Designing a minibinder against a RiboL-PSP-HEPN domain-containing protein

The target is a RiboL-PSP-HEPN domain-containing protein from Bacteroidales.

Target sequence: MESIDNIRISLSEIDVLLDYASQNIGTISKYQLFNKVSIVLLSTKLEVFIEEFLEEHTLRALKGHTNKTIPNQLKDRYFDRAVDLISKERSRNKKNTLLTSLLTLYGNNEQSIDGIKNISPSTKFNYGKHGQTEIEELFKRHGLESFIINEETQKCLRLMNSLIAIRNNVIHQDATPSLTHLTVDEHQKNIQKFIQLIENDINSNKSVYYNE

Starting binder sequence: MFDFFDSYSEEEKLFATITVLELLVENYKNNGEDKEFYLAVFEEMLKKNPQFKEIIEAYEEKILN

Modelled complex:
């Protein structure tokens, strides 16, 4: 998947910053600047990756499945999303477009569903909600509950929640945490592990996720 | 995890349900040749919102007859 390839390449930028940090341990102001910038960049790359991955996951699922093969749990999510969108939509024509997508999903005849993206669950974080709970909700919303509740994944999420907390402190300048380049490296390695867990999960579940 | 409907008040759920039900009946009357297509959606609404059973069934009757 392109999102996985992109974040693996993008994480190499952190290695450059870690090298600069390690070369400036004796200059506290430079050392902390490189560590703080690395934390902010790392958390941003993680959030962009999650949204891009879930978008690719959604498109691949819709391309591979029909209204008859889509897993029931995911179909239920699409139904709920369609009801919400229809109830909030003011345009009669747009309401009917949304209804047509819902009717396709529940049609008697087997049909392709690559055209029902308009009723798919959101792949985006809400404003100000980027912690472990919000990541879990996004993954569950897209049929990835078994993956996200797995204990190895949960270990990654707990450390990612710590990363996001550190990033928030750095941005608000509410604290001057004693960050080390080793702590930054630990977070980077944790994100690499999370990506590997995702890649393993999608490769083991291509039939269920994508009808492949 | 069902955040979408968990955050709705019962009034909001009812409004959303009636909005979709009215649209289903209107769409069937204008375009429907196969009412089983629409009945499948009514059945799903009943399953998800058993508290609105009487209302859902009243709208369903408009396409059964």
């Amino acid at each position: 998947m392109e999102s996985i390839d992109n974040i693996r390449i993008s994480l190499s930028e952190i290695d450059v910053l870690l090298d600069y940090a390690s070369q400036n341990i004796g200059t506290i102001s430079k050392y902390q600047l490189f560590n703080k910038v690395s934390i902010v960049l790392l958390s941003t790359k993680l959030e962009v990756f999650i949204e891009e991955f879930l978008e690719e996951h959604t498109l691949r699922a819709l391309k591979g499945h029909t209204n008859k093969t889509i897993p029931n749990q995911l179909k239920d999510r699409y139904f709920d999303r369609a009801v919400d969108l229809i109830s909030k939509e003011r345009s009669r024509n747009k309401k009917n477009t949304l209804l047509t997508s819902l009717l396709t999903l529940y049609g008697n005849n087997e049909q392709s569903i690559d055209g029902i993206k308009n009723i798919s669950p959101s792949t985006k974080f809400n404003y100000g909600k980027h912690g472990q709970t919000e990541i879990e909700e996004l993954f569950k919303r897209h049929g990835l509950e078994s993956f996200i509740i797995n204990e190895e994944t949960q270990k990654c999420l707990r450390l990612m929640n710590s990363l996001i907390a550190i990033r928030n402190n750095v941005i608000h300048q509410d604290a001057t945490p004693s960050l080390t380049h080793l702590t930054v490296d630990e977070h980077q390695k944790n994100i690499q592990k999370f990506i590997q867990l995702i890649e393993n999960d999608i490769n083991s579940n291509k039939s269920v996720y994508y009808n492949e | 995890m069902f955040d979408f409907f968990d955050s709705y008040s019962e009034e909001e759920k009812l409004f959303a349900t009636i909005t979709v039900l009215e649209l289903l009946v209107e769409n069937y009357k204008n375009n429907g040749e196969d009412k089983e297509f629409y009945l499948a959606v009514f059945e799903e609404m009943l399953k998800k919102n058993p508290q609105f059973k009487e209302i859902i069934e009243a709208y369903e009757e408009k396409i059964l007859n």

All the structures and binding effects here are predicted by computation, and none is measured in a laboratory.

1. The starting binder has no reliable placement on the target, so its Lys53, in helix 3, has no known partner. If we swap in K53E, does the binder hold on any differently? Not really; predicted binding is about the same. The charge reversal leaves the placement unsettled, and the start remains our working design.

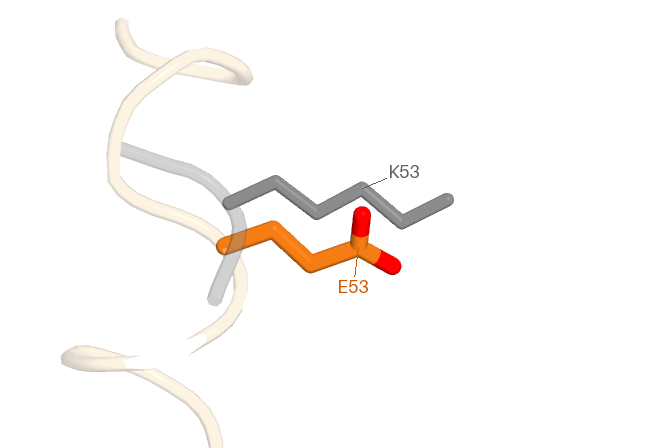
The binder's K53E mutation, old side chain gray and new one orange, with no target residue (blue in other close-ups) near enough to draw. Only one of the repeated predictions is pictured each time, with dashes for its possible hydrogen bonds; the text counts only contacts that most of the models share.

2. The binder's Met1, in a loop, and Leu24, in helix 1, also lack assignable contacts. What's the verdict on M1D/L24I? Neutral, with predicted binding essentially unchanged. Adding an acid and shifting a side-chain branch yields no dependable pose.

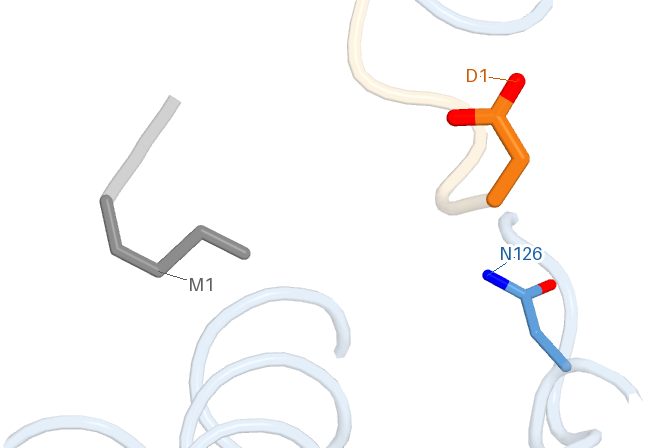
M1D near target Asn126, with the old binder laid onto the new pose.

3. How does M1Y/T19F, which puts rings at the still unplaced binder's first residue and in helix 1, change affinity? It probably lowers it, according to the prediction. Without a trustworthy pose, contacts cannot tell us why.

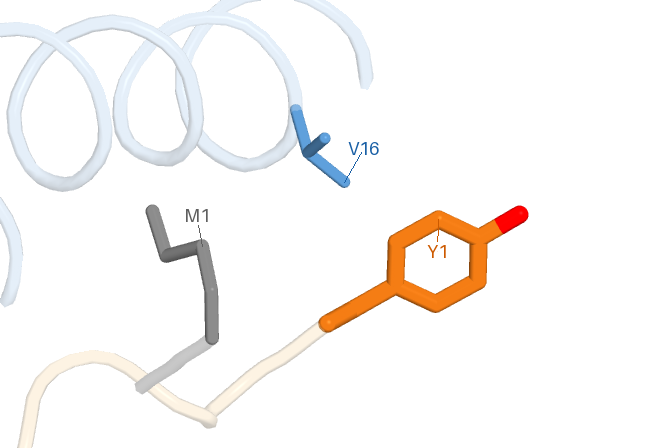
M1Y near target Val16, with the old binder laid onto the new pose.

4. Binder Ala16, in helix 1, has no established partner either. Is A16V likely to strengthen binding? No, it is predicted to weaken it. Valine generally suits helices less well than alanine, which may matter, but the interface remains unresolved.

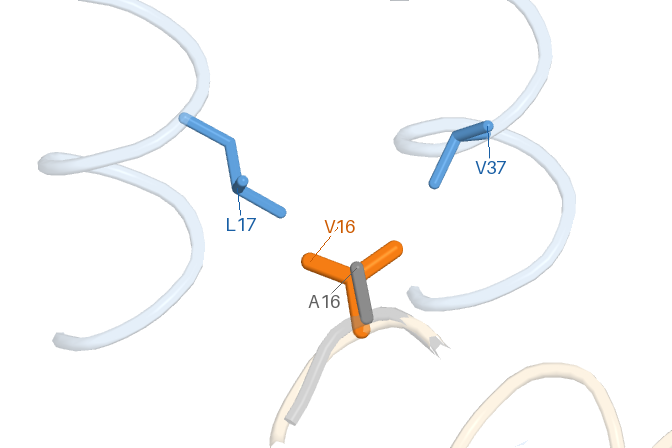
A16V near target Leu17 and Val37, with the old binder laid onto the new pose.

5. F5L/T19I changes the binder's opening loop and helix 1, again with no known contacts to lose. Would this mutant bind better or worse than the working design? Worse, by prediction. Its placement is uncertain too, leaving the loss unexplained.

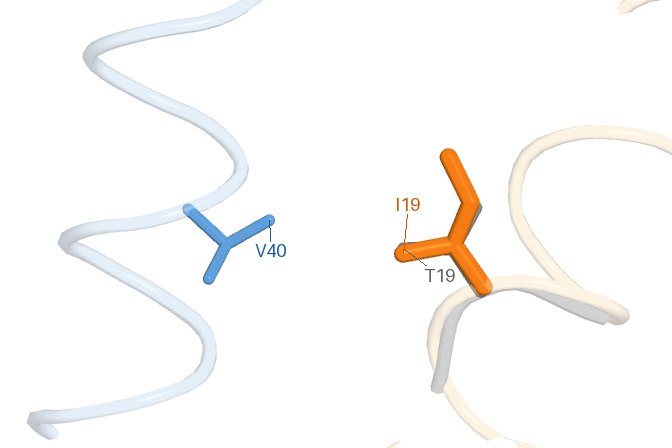
T19I near target Val40, with the old binder laid onto the new pose.

6. The binder's loop residues Phe4 and Asn49 have no defined contacts. With F4I/N49F swapped in, does it hold on differently? Yes, it is predicted to hold far better, and this becomes the working design. We now have a credible pose: Ile4 rests against target Asp80 and Asp84, while Phe49 grazes target Val83. Isoleucine may fit that helix surface better, or the new ring may steady the binder; we cannot separate the two mutations.

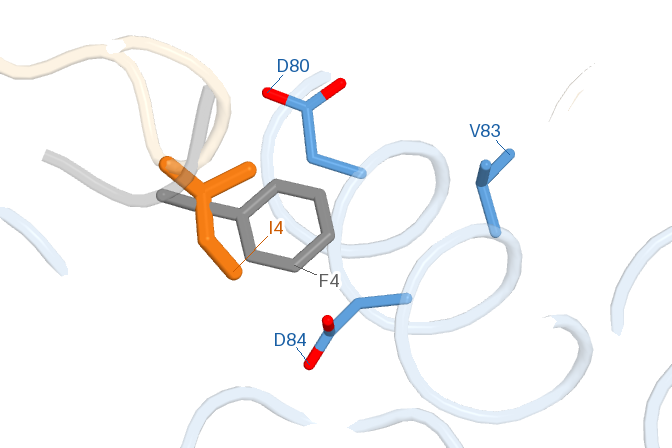
F4I with target Asp80, Val83 and Asp84.

7. Binder Phe2, in the opening loop, lies against target Arg77, and Phe15, in helix 1, just brushes target Ser87. What's the verdict on F2K/F15H? Very favourable: predicted binding improves greatly, and we keep both mutations. Lys2 has no lasting partner, His15 still brushes Ser87, and binder Met1 gains contact with target Arg141. Perhaps the loop settles better, or removing two oily rings helps, but these small contact changes hardly explain so large a gain.

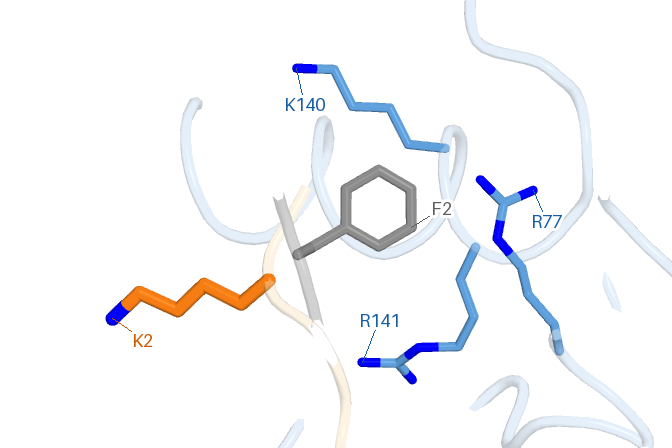
F2K with target Arg77, Lys140 and Arg141.

8. In binder helix 1, Ala16 lightly meets target Val83 and Ser87, and Leu24 sits against target Leu99. How does A16Y/L24R change affinity? It is expected to lower it sharply. The mutant no longer has a reliable pose. Arginine may bring charge into a hydrophobic patch, and tyrosine may crowd a space that suits alanine.

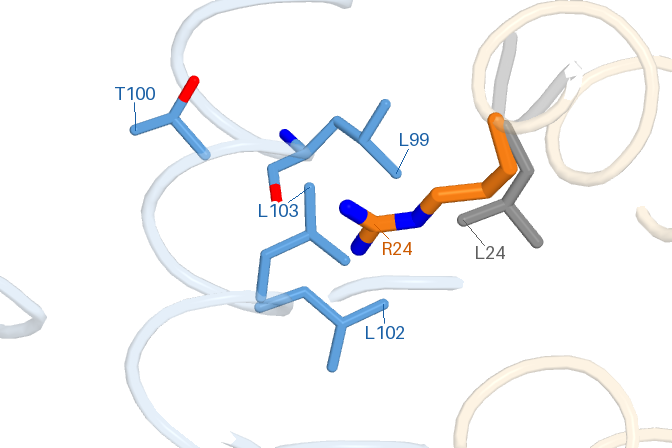
L24R with target Leu99, Thr100, Leu102 and Leu103, the mutant laid onto the earlier design's pose.

9. Binder Phe5 lies on target Asp80 and Val83, while Glu26, in helix 1, forms a salt bridge with target Arg92. Is F5I/E26G likely to strengthen binding? No, predicted binding is far weaker. The pose changes, with Ile5 meeting target Thr100 and Leu103 and Gly26 making no steady contact. Losing the ring, losing the charge pair and loosening the helix with glycine could each contribute.

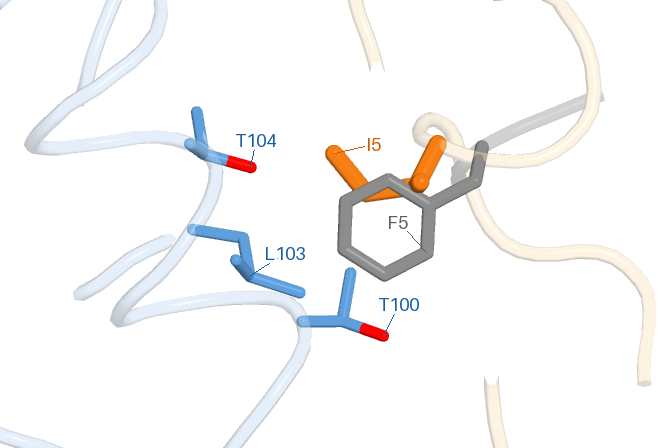
F5I with target Thr100, Leu103 and Thr104, the old binder laid onto the new pose.

10. F5Y alone adds a hydroxyl to that ring on target Asp80 and Val83. Would it bind better or worse than the working design? Worse, the prediction says. Tyr5 keeps both contacts and even hydrogen-bonds to Asp80. The new bond may not repay the cost of stripping water from the two polar groups.

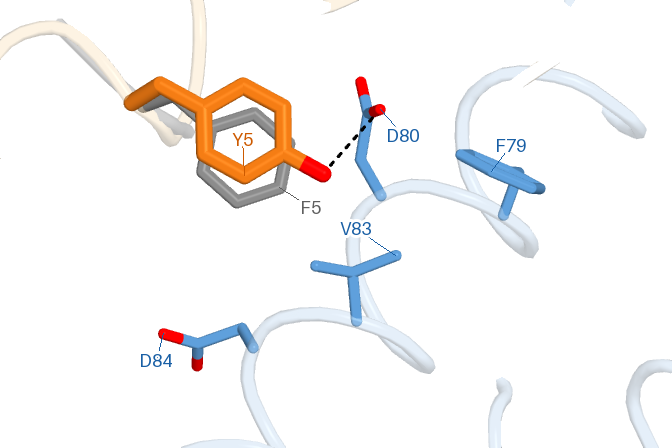
F5Y with target Phe79, Asp80, Val83 and Asp84.

11. Binder Asp3, in the opening loop, sits near the like charge of target Asp80, and Val20, in helix 1, nestles against target Val83 and Ile86. If we swap in D3L/V20L, does the grip change? Yes, it loosens in the model. Leu3 meets target Arg77 and Asp80, while Leu20 turns to target Leu102. The backbones of binder Ile4 and Phe5 gain hydrogen bonds to Asp80, but binder Lys48 loses its salt bridge there, and binder Tyr8 its hydrogen bond to target Ser87. This rearrangement may cost more than relieving the repulsion saves.

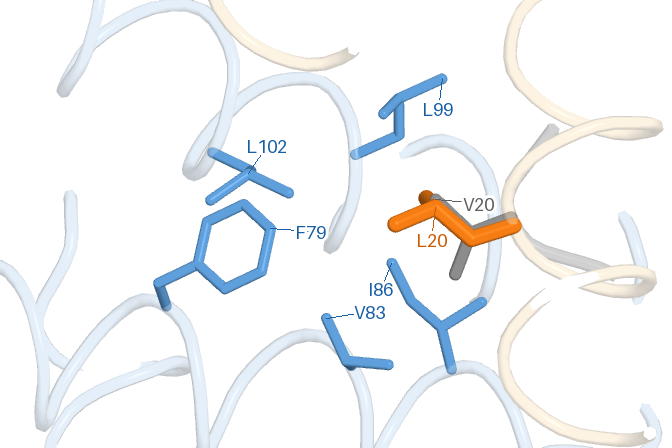
V20L with target Phe79, Val83, Ile86, Leu99 and Leu102.

12. We return to binder Ala16, beside target Val83 and Ser87, and binder Leu24, on target Leu99. What's the verdict on A16G/L24Y? Strongly unfavourable, with much weaker predicted binding. The placement becomes uncertain again. Glycine may destabilize the helix, and tyrosine may be too bulky for the leucine's place.

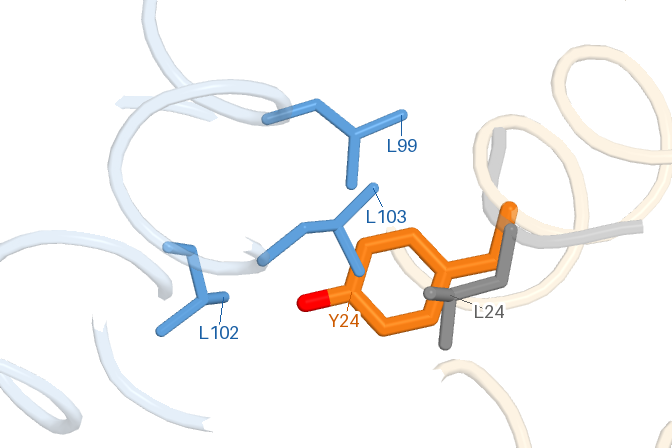
L24Y with target Leu99, Leu102 and Leu103.

13. In the binder's opening loop, Phe5 covers target Asp80 and Val83, and Tyr8 hydrogen-bonds to target Asp84 and Ser87. How does F5D/Y8D change affinity? Computed affinity falls steeply. Neither aspartate finds a stable partner, and binder Met1 and Ile4 lose contact with target Arg77 and Asp80 respectively, although helix 1 gains some contacts. Replacing rings with acids probably both removes packing and repels the loop from this acidic surface.

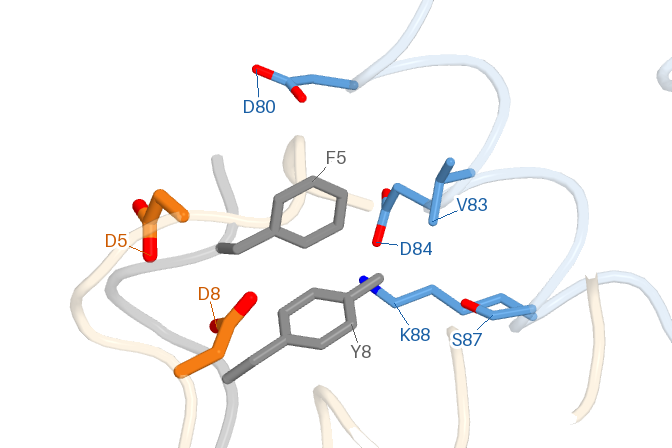
F5D/Y8D with target Asp80, Val83, Asp84, Ser87 and Lys88.

14. Binder Phe37, in helix 2, leans on the target's loop at Gly107 and Asn108. Is F37T likely to strengthen binding? Yes, the prediction improves, and the mutation joins the working design. Thr37 touches target Leu103 and Gly107 and hydrogen-bonds to the Asn108 backbone. Elsewhere, binder Phe5 reaches target Asp84, binder Leu23 meets target Ile86, and binder Asn27 hydrogen-bonds to target Asn96. A small polar side chain probably suits the loop's backbone and lets the binder sit more snugly.

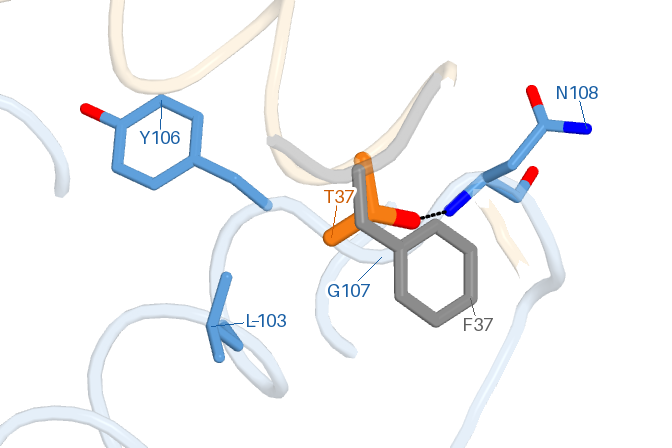
F37T with target Leu103, Tyr106, Gly107 and Asn108.

15. Binder Met1 lies along target Arg77, Lys140 and Arg141, and binder Asp3 remains near target Asp80. Would M1Y/D3K bind better or worse? Neither; it is predicted to be about the same, so we leave it out. Tyr1 keeps the methionine's partners, while Lys3 has no persistent contact. Binder Lys48 gains a salt bridge with target Asp76, but binder Phe5 loses target Asp84, and such exchanges may cancel.

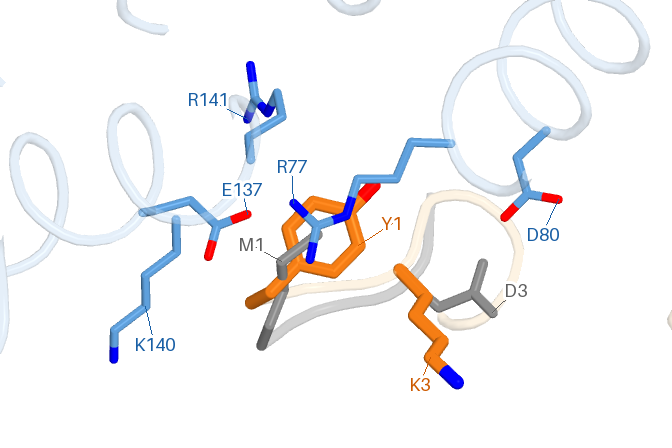
M1Y/D3K with target Arg77, Asp80, Glu137, Lys140 and Arg141.

16. Binder Glu36, in helix 2, touches and hydrogen-bonds to target Asn108, whereas binder Phe52, in a loop, has no regular target partner. Does swapping in E36L/F52H alter the hold? Not really, by prediction, and the working design stands. Leu36 touches Asn108 without the bond, and His52 remains unengaged. That bond may be worth little, or gains such as binder Phe49 settling onto target Val83 may offset it.

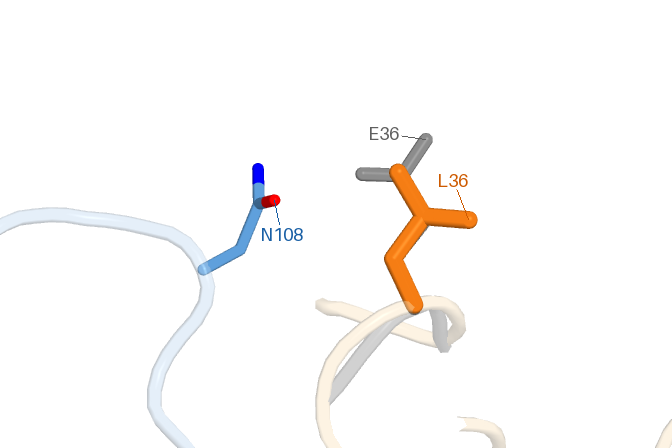
E36L with target Asn108.

17. Binder Lys2 skims target Glu137, while Asn27, in helix 1, hydrogen-bonds to target Asn96 and touches target Leu99. What's the verdict on K2H/N27W? Neutral: modelled binding is about the same, and neither mutation is kept. His2 still skims Glu137, and Trp27 spreads over target Asn96, Leu99 and Thr100. However, the hydrogen bond disappears and binder Leu23, Leu24 and Val41 lose packing, so the large ring may simply trade one set of contacts for another.

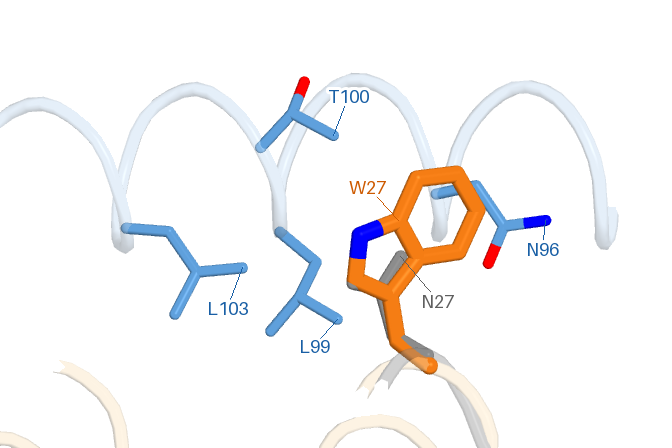
N27W with target Asn96, Leu99, Thr100 and Leu103.

The best design overall carries F2K/F4I/F15H/F37T/N49F and is predicted to bind far better than the start, with a confidently modelled interface.

Final sequence: MKDIFDSYSEEEKLHATITVLELLVENYKNNGEDKETYLAVFEEMLKKFPQFKEIIEAYEEKILN

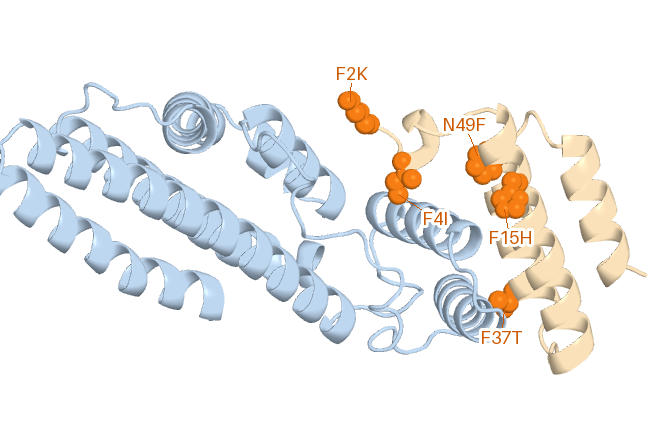
The final complex, target pale blue and binder pale orange, with side chains that differ from the start as orange spheres.

So what does this target want? Along its helix bearing Asp80, Val83, Asp84 and Ser87, the predictions favour a binder loop with hydrophobic Ile4 and Phe5 and hydrogen-bonding Tyr8. In binder helix 1, they favour small Ala16 and aliphatic Val20, Leu23 and Leu24 against the target's Val83, Ile86 and Leu99, with binder Glu26 and Asn27 pairing with target Arg92 and Asn96. Binder helix 2 does better with small, polar Thr37 at the target's loop, while its Val41 covers target Leu102 and Tyr106, its Met45 covers target Phe79, and its Lys48 pairs with target Asp80.

The predictions disfavour tyrosine at binder position 5 and valine at 16. Paired mutations also caution against acids at 5 and 8, charge or bulk at 24, and glycine in helix 1. An extra hydrogen bond or a larger side chain is not enough by itself to improve predicted binding.